The surface this nanobody covers, on a thioesterase-like superfamily protein from Kurthia, is made of one side of a helix, the loop that follows it, and a stretch of strand. It offers a mixture of charged side chains, nonpolar spots and backbone groups within reach of a hydrogen bond.

Target sequence: MNRLDFLLEQGIKASPSESLLNVTFKEANKGQSICHWHITPEQLNGNGTVLGGFITAAADIGMAYALLSVVKPDIAFTSISIQSTYHRPGTVGEAEIRTVVKKLGKTIAYVEAEVYQRNRVIATITSSLMLIKAS

Starting nanobody: EVQLVESGGGVVQPGGSLRLSCAASGFVDDIYSMYWYRQAAGIERELIARIFRSGDADYVDSVKGRFTISRDNSENTMYLQMNSLRAEDTGLYYCAARTVRGKTGDSKKYWGQGTLVTVSS

In silico complex, binder last:
């Protein structure tokens, strides 16, 4: 039983940030996750493309789900660093966030995400997270 | 709302095989994952296998290599192929499904009625 299973059994709902960003989790297992992201006009920068920081935030949500699928029920985590490379502009519409836990250590996890829109990678994101006891 | 109906339980000899089915109906497009649980007499219900819409599957160690979970999304039916059955596999087998709804994130778990599997000589 992983922490995602535990939270789902407890009836824990999507975080406020998922609701704010219109990110929905679809699947998470064995350190991989898929989330869908409905990009809206409110998420655009002044040039009519998605604000890069929102791409990073959306990926961070997907990273959380991937890591939840491999940690024990009593283990939580917090981000140490998040790095993003924006390859293509994002636009209004549907995007997909694909995440993989690349390393699960005793105290540190390393996670990678790709954000897809219209079958093309628009951003790649990496993150290191500290594992802590849930209280 | 999702409804689940198990079938395929019965009596088999040790070493035999059995295939369970779980037909899902109702709002099946919201199903995130489906599960097989089993309950032996005097024991709490235990998860034994799960499958995602993608076909990715997980097993507990006691059934790994002997049981195979599969899913036919066109028929909204999940299967459990049970091979090399042992006496300790005897129990009531439950199908379950978890739905995850869009931006509300509201998730619900639905249960079937169970189908009995008896492994005995």
């Amino acid at each position: 039983m992983n922490r995602l299973d535990f939270l789902l059994e407890q009836g824990i709902k999507a975080s406020p940030s998922e609701s704010l960003l219109n990110v929905t989790f679809k699947e998470a297992n064995k350190g991989q996750s898929i989330c869908h992201w409905h990009i809206t006009p409110e998420q655009l920068n002044g040039n009519g493309t998605v604000l890069g920081g929102f791409i990073t935030a959306a990926a961070d949500i997907g990273m959380a789900y991937a890591l939840l699928s491999v940690v024990k029920p009593d283990i939580a985590f917090t981000s140490i660093s998040i790095q993003s490379t924006y390859h293509r502009p994002g636009t209004v519409g549907e995007a997909e966030i694909r995440t993989v836990v690349k390393k699960l250590g005793k105290t540190i996890a390393y996670v990678e995400a790709e954000v897809y829109q219209r079958n093309r990678v628009i951003a790649t994101i990496t993150s290191s997270l500290m594992l802590i006891k849930a209280s | 709302e999702v409804q689940l109906v198990e079938s395929g339980g019965g009596v088999v000899q040790p070493g035999g095989s059995l295939r369970l089915s779980c037909a899902a109906s109702g709002f099946v497009d919201d199903i995130y994952s489906m599960y097989w649980y089993r309950q032996a007499a005097g024991i709490e219900r235990e998860l034994i296998a799960r499958i995602f819409r993608s076909g990715d599957a997980d097993y507990v160690d006691s059934v790994k290599g002997r049981f195979t979970i599969s899913r036919d999304n066109s028929e909204n039916t999940m299967y459990l192929q049970m091979n090399s059955l042992r006496a300790e596999d005897t129990g009531l087998y439950y199908c379950a499904a978890r739905t995850v709804r869009g931006k509300t994130g509201d998730s619900k778990k639905y249960w079937g009625q169970g189908t009995l599997v008896t492994v005995s000589s």

Every structure here is computed, and every effect on binding is predicted from those structures rather than measured.

At the start, Tyr32 in the binder's CDR1 lies against the target strand at Phe25, Lys26 and Glu27. CDR2 continues along it, with Phe52 resting on target Glu27 and Asn29, Asp56 and Asp58 pairing with target Lys30, and Arg50 reaching across to target Asp5. In CDR3, Arg98 and Lys109 form salt bridges with Glu9 of the target helix, and Asp106 forms one with Lys13 of the target loop.

Variant Phe52Trp/Ser107Thr, scored against the target, shows a predicted loss in affinity. Both mutations add bulk, one over target Glu27 and Asn29, the other where the serine grazes target Leu8. The variant has no reliable modelled pose, so its contacts cannot explain the loss. The starting sequence remains the working design.

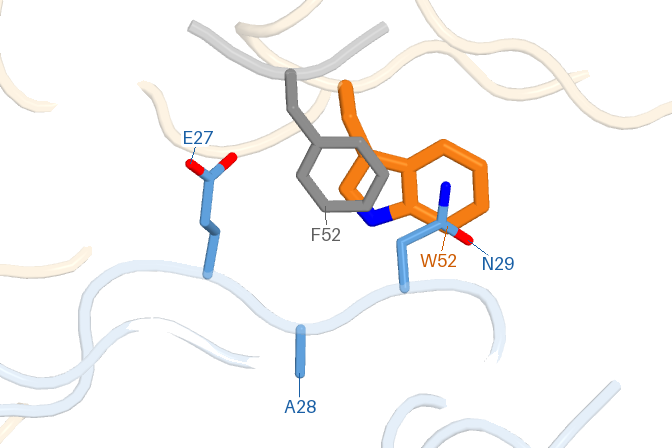
Phe52Trp beside target Glu27, Ala28 and Asn29, with the old side chain in gray, the new one in orange and the target residues in blue. The close-ups each come from a single predicted structure, whose polar contacts are dashed; the text follows the consensus of the predictions, so the two can differ.

With Ser54Phe/Asp56Asn, the computed affinity of the binder for the target falls. Asparagine would ease the repulsion between binder Asp56 and target Glu27, but it gives up the charge that pairs with Lys30. Phenylalanine, meanwhile, lacks the serine's ability to hydrogen bond to Glu27. Those costs may outweigh the relief, though no trustworthy pose is available to check. Neither mutation is kept.

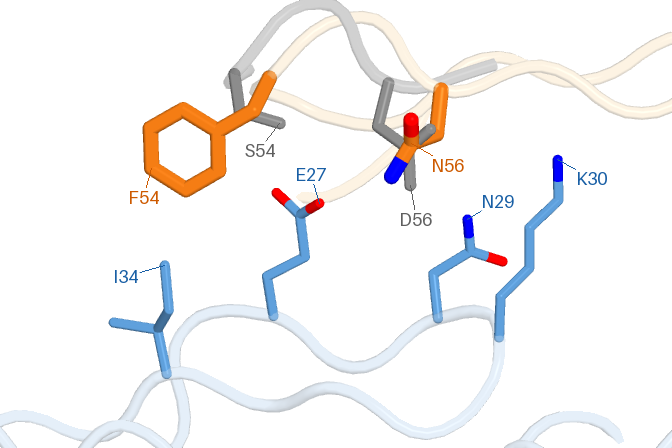
Ser54Phe/Asp56Asn near target Glu27, Asn29 and Lys30.

Basically, Arg98Ile pushes predicted binding upward. The arginine touches target Leu8, hydrogen bonds to its backbone and pairs with Glu9, while isoleucine keeps only the nonpolar contact. Binder Tyr32 and Ser107 now also close in on Leu8, although Asp56 loses its links to target Asn29 and Lys30. Snugger packing around the leucine seems to be worth more than the polar contacts given up. Ile98 joins the working design.

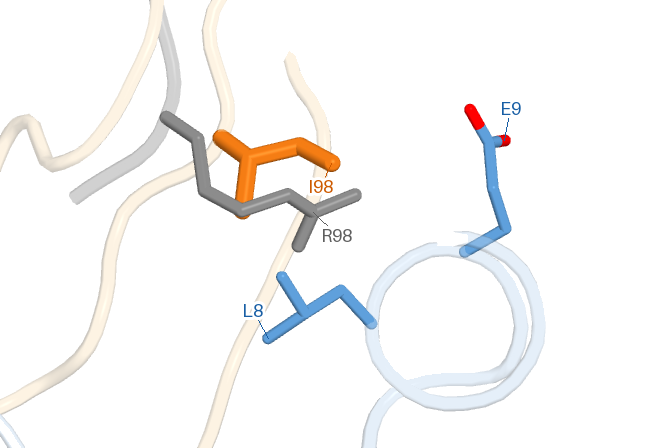
Arg98Ile next to target Leu8 and Glu9.

Variant Tyr32Leu/Ser107Thr brings a large gain in modelled affinity. Leu32 stays on target Phe25 and Lys26 but gives up the tyrosine's contacts with Leu8, Glu27 and the Ala28 backbone. Thr107, like the serine, touches target Leu8 and hydrogen bonds to the Ile12 backbone, though the bond to the Leu8 backbone goes.

Around them, binder Asp30 gains a salt bridge with target Lys26, Ser54 adds a backbone hydrogen bond to Glu27, and Val100 moves from Phe25 to Thr24. A smaller residue at 32 may let the loops settle better on the strand, but this variant alone cannot divide the credit. Both mutations carry forward.

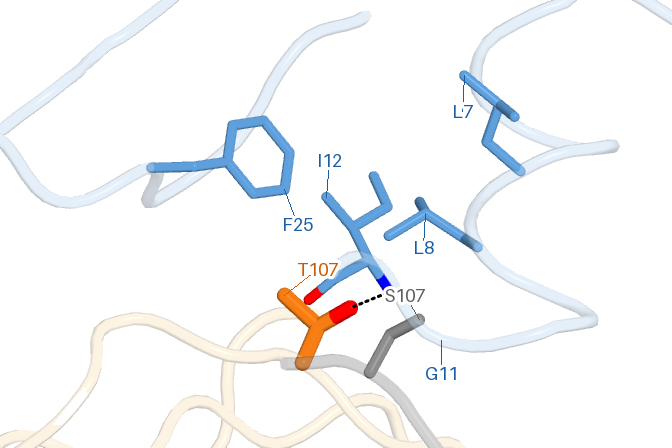
Ser107Thr among target Leu8, Gly11, Ile12 and Phe25.

With Leu32Asn, predicted affinity falls steeply. Asparagine is close to leucine in size, but its polar amide is probably a poor partner for target Phe25 and the hydrocarbon stem of Lys26. No dependable pose emerges, and the leucine stays.

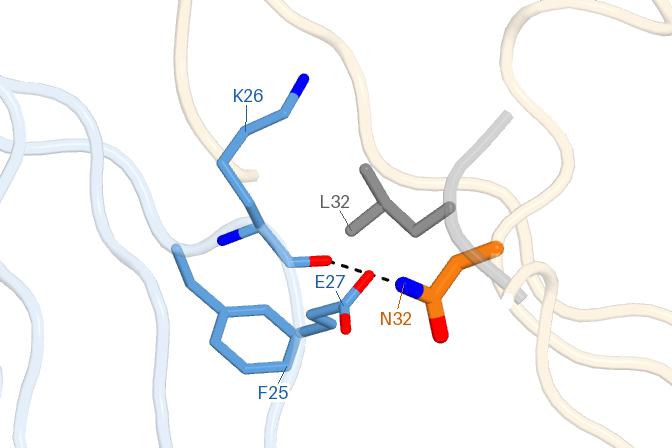
Leu32Asn alongside target Phe25, Lys26 and Glu27.

Gly105Phe pushes computed binding essentially nowhere. The glycine only brushes target Ile12, Ala14 and Thr24, whereas the new ring lies against Ser19, Asn22 and Thr24. Extra contact does not automatically make a better interface, and the working design keeps its glycine.

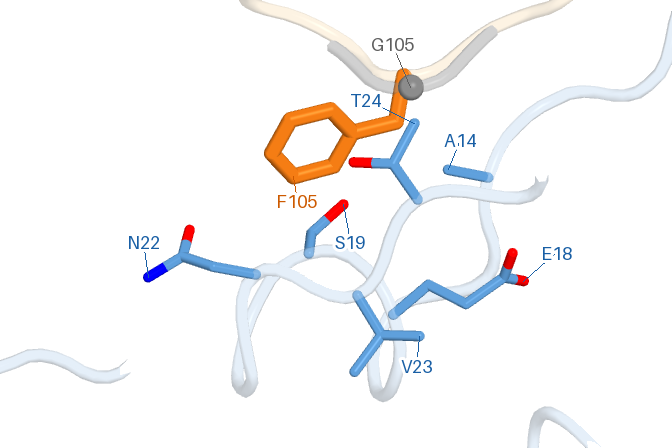
Gly105Phe with target Ser19, Asn22 and Thr24 nearby.

Variant Leu32Tyr/Asp106Trp shows a large predicted loss in affinity. The tyrosine recovers its contacts with target Leu8, Glu27 and Ala28, but the nanobody shifts and the salt bridge from binder Asp30 to target Lys26 breaks. Trp106 still leans on target Lys13, without the aspartate's salt bridge or its hydrogen bond to the Ala14 backbone. Either mutation could be responsible, and both are dropped.

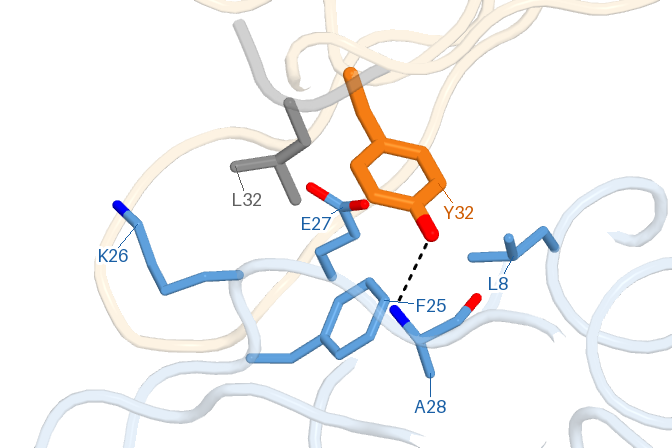
Leu32Tyr with target Leu8 and the strand from Phe25 to Ala28.

With Thr104Leu/Gly105Met, expected affinity drops sharply. The original residues make only glancing contact, around target Ala14, so there is little direct interaction to lose. The larger side chains might disturb the shape of CDR3, but the variant cannot be placed reliably, and position 105 has already tolerated phenylalanine. The working design is unchanged.

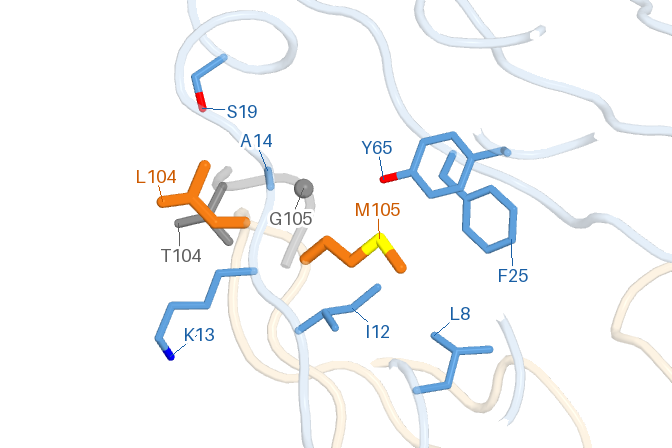
Thr104Leu/Gly105Met near target Ile12, Lys13, Ala14 and Ser19.

Val100Ala/Thr104Ile pushes predicted binding far downward. Alanine trims the side chain that rests on target Thr24, and isoleucine replaces a threonine that skims Ala14 and Ser19. As in the previous variant, a nonpolar residue at 104 accompanies the loss. With paired mutations and no convincing pose, that is only a suspicion, and both are set aside.

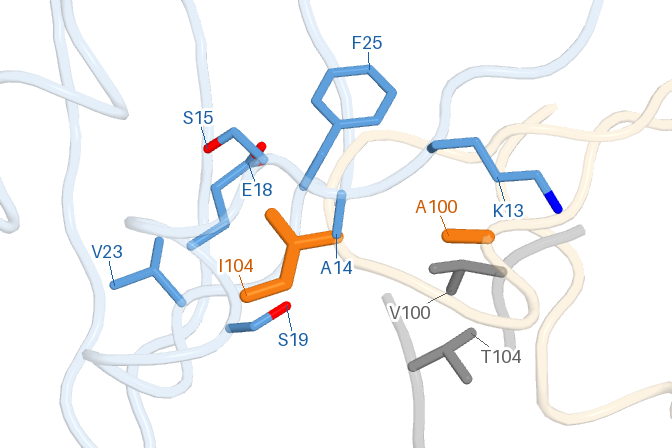
Val100Ala/Thr104Ile laid onto the earlier design's pose, near target Ala14, Ser19 and Phe25.

Variant Phe52Trp/Asp106Asn, scored against the target, shows a computed gain in affinity. Tryptophan keeps the contacts with target Glu27 and Asn29 and extends to Phe25 and Ala28, while binder Asp56 regains its hydrogen bond to Asn29. Asn106 loses the salt bridge with target Lys13 but still touches that residue and bonds to the Ala14 backbone. Both mutations are adopted.

The working design now contains Trp52 and Thr107, the very pair that fared worse in the starting sequence. Their value apparently depends on the other changes, perhaps on room opened by the smaller residue at 32.

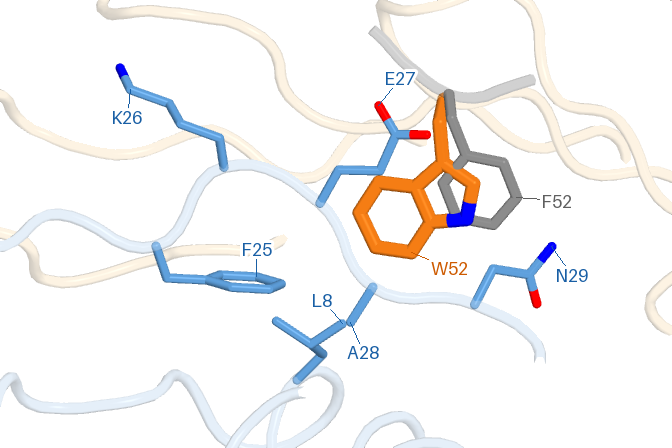
Phe52Trp with target Leu8 and the strand from Phe25 to Asn29.

With Leu32Tyr alone, modelled affinity falls a long way. Tyrosine reaches target Glu27 and the Ala28 backbone but leaves Lys26. Binder Asp30 again loses its salt bridge to Lys26, Arg50 loses its hydrogen bond to Asn29, and Trp52 comes off Phe25. This isolates the preference for leucine, which stays, and suggests that the larger ring costs its neighbours more than it contributes.

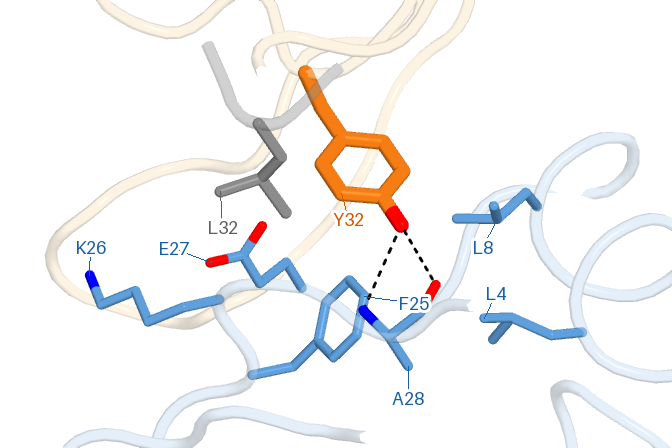
Leu32Tyr beside target Phe25, Lys26, Glu27 and Ala28.

Val100Gln pushes expected binding upward. Valine simply sits against target Thr24, whereas glutamine hydrogen bonds to the Phe25 backbone and to Lys26. Its longer reach and amide tip appear to suit the polar groups along this strand, even though binder Thr107 loses contact with target Leu8. Gln100 is carried forward.

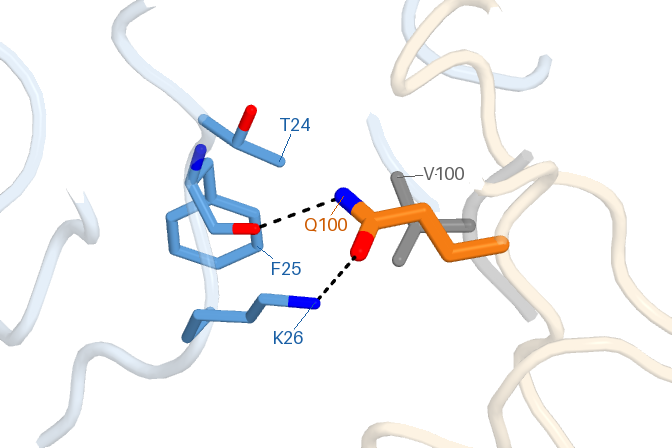
Val100Gln next to target Thr24, Phe25 and Lys26.

Variant Asn106Asp shows no real change in predicted affinity. Either residue touches target Lys13 and bonds to the Ala14 backbone, and restoring the charge does not restore the salt bridge. Charge therefore seems dispensable here, which points to Trp52 as the likelier source of the gain from Phe52Trp/Asp106Asn. Asn106 remains.

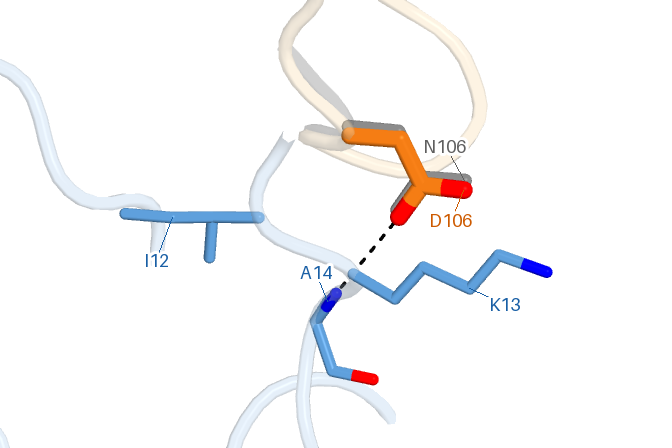
Asn106Asp by target Ile12, Lys13 and Ala14.

With Asp58Tyr, computed affinity falls. The aspartate hydrogen bonds to target Asn29 and pairs with Lys30, while tyrosine finds no lasting partner. A new hydrogen bond from binder Trp52 to the target Ala28 backbone apparently does not make up the difference, so Asp58 is retained.

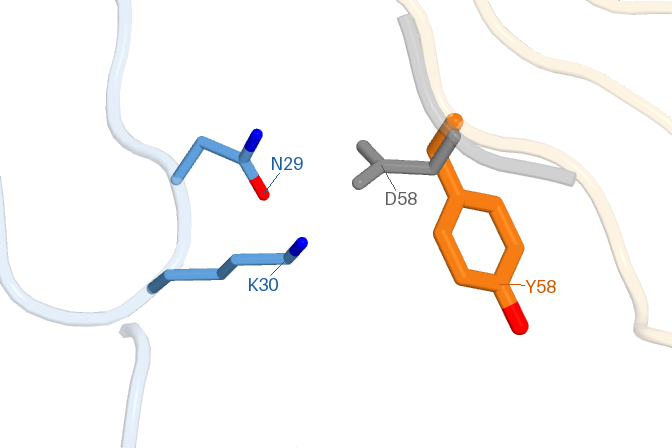
Asp58Tyr near target Asn29 and Lys30.

Trp52Tyr/Asn106Ser pushes predicted binding strongly downward. Tyrosine offers less ring surface to the strand that tryptophan covers, and serine may be too short to hold target Lys13 and Ala14 as asparagine does. Without a credible pose the cause stays open, and neither mutation is taken up.

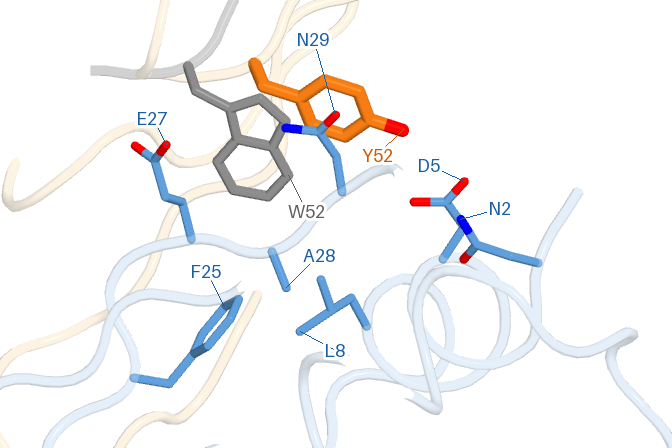
Trp52Tyr with target Phe25, Glu27, Ala28 and Asn29.

The best design overall carries Tyr32Leu/Phe52Trp/Arg98Ile/Val100Gln/Asp106Asn/Ser107Thr. It is predicted to bind far better than the starting nanobody, and its interface is modelled with confidence.

Final nanobody: EVQLVESGGGVVQPGGSLRLSCAASGFVDDILSMYWYRQAAGIERELIARIWRSGDADYVDSVKGRFTISRDNSENTMYLQMNSLRAEDTGLYYCAAITQRGKTGNTKKYWGQGTLVTVSS

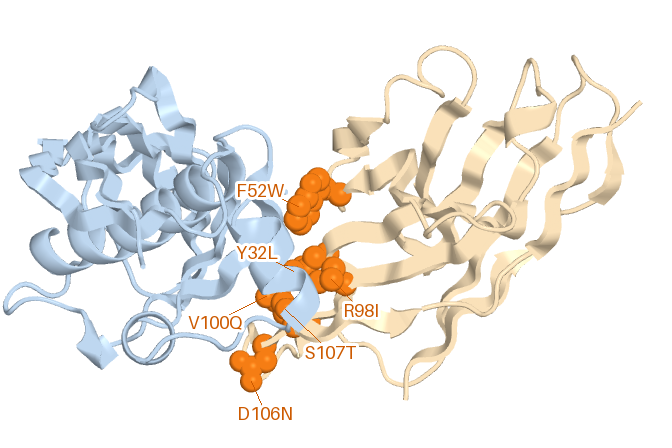
The whole final complex, with the target in pale blue, the binder in pale orange and the side chains that differ from the start as orange spheres.

For this target, the predictions favor nonpolar side chains sized to their sites: leucine at binder position 32 against target Phe25 and Lys26, isoleucine at 98 against Leu8 and, in that setting, a broad tryptophan at 52 along the strand. They also favor hydrogen bonds to the target's backbone, with binder Gln100 reaching Phe25, asparagine or aspartate at 106 reaching Ala14, and Thr107 reaching Ile12. Complementary charges complete the interface, pairing binder Asp30, Arg50, Asp58 and Lys109 with target Lys26, Asp5, Lys30 and Glu9 respectively, though only Asp58 is tested by mutation.

The predictions argue against tyrosine or asparagine at 32 and against trading the charge at 58 for an aromatic ring. More tentatively, since the evidence comes from paired mutations, they discourage large nonpolar residues at 54, 104 and 106. Above all, they favor side chains that fit alongside their neighbours over those that merely touch more of the target.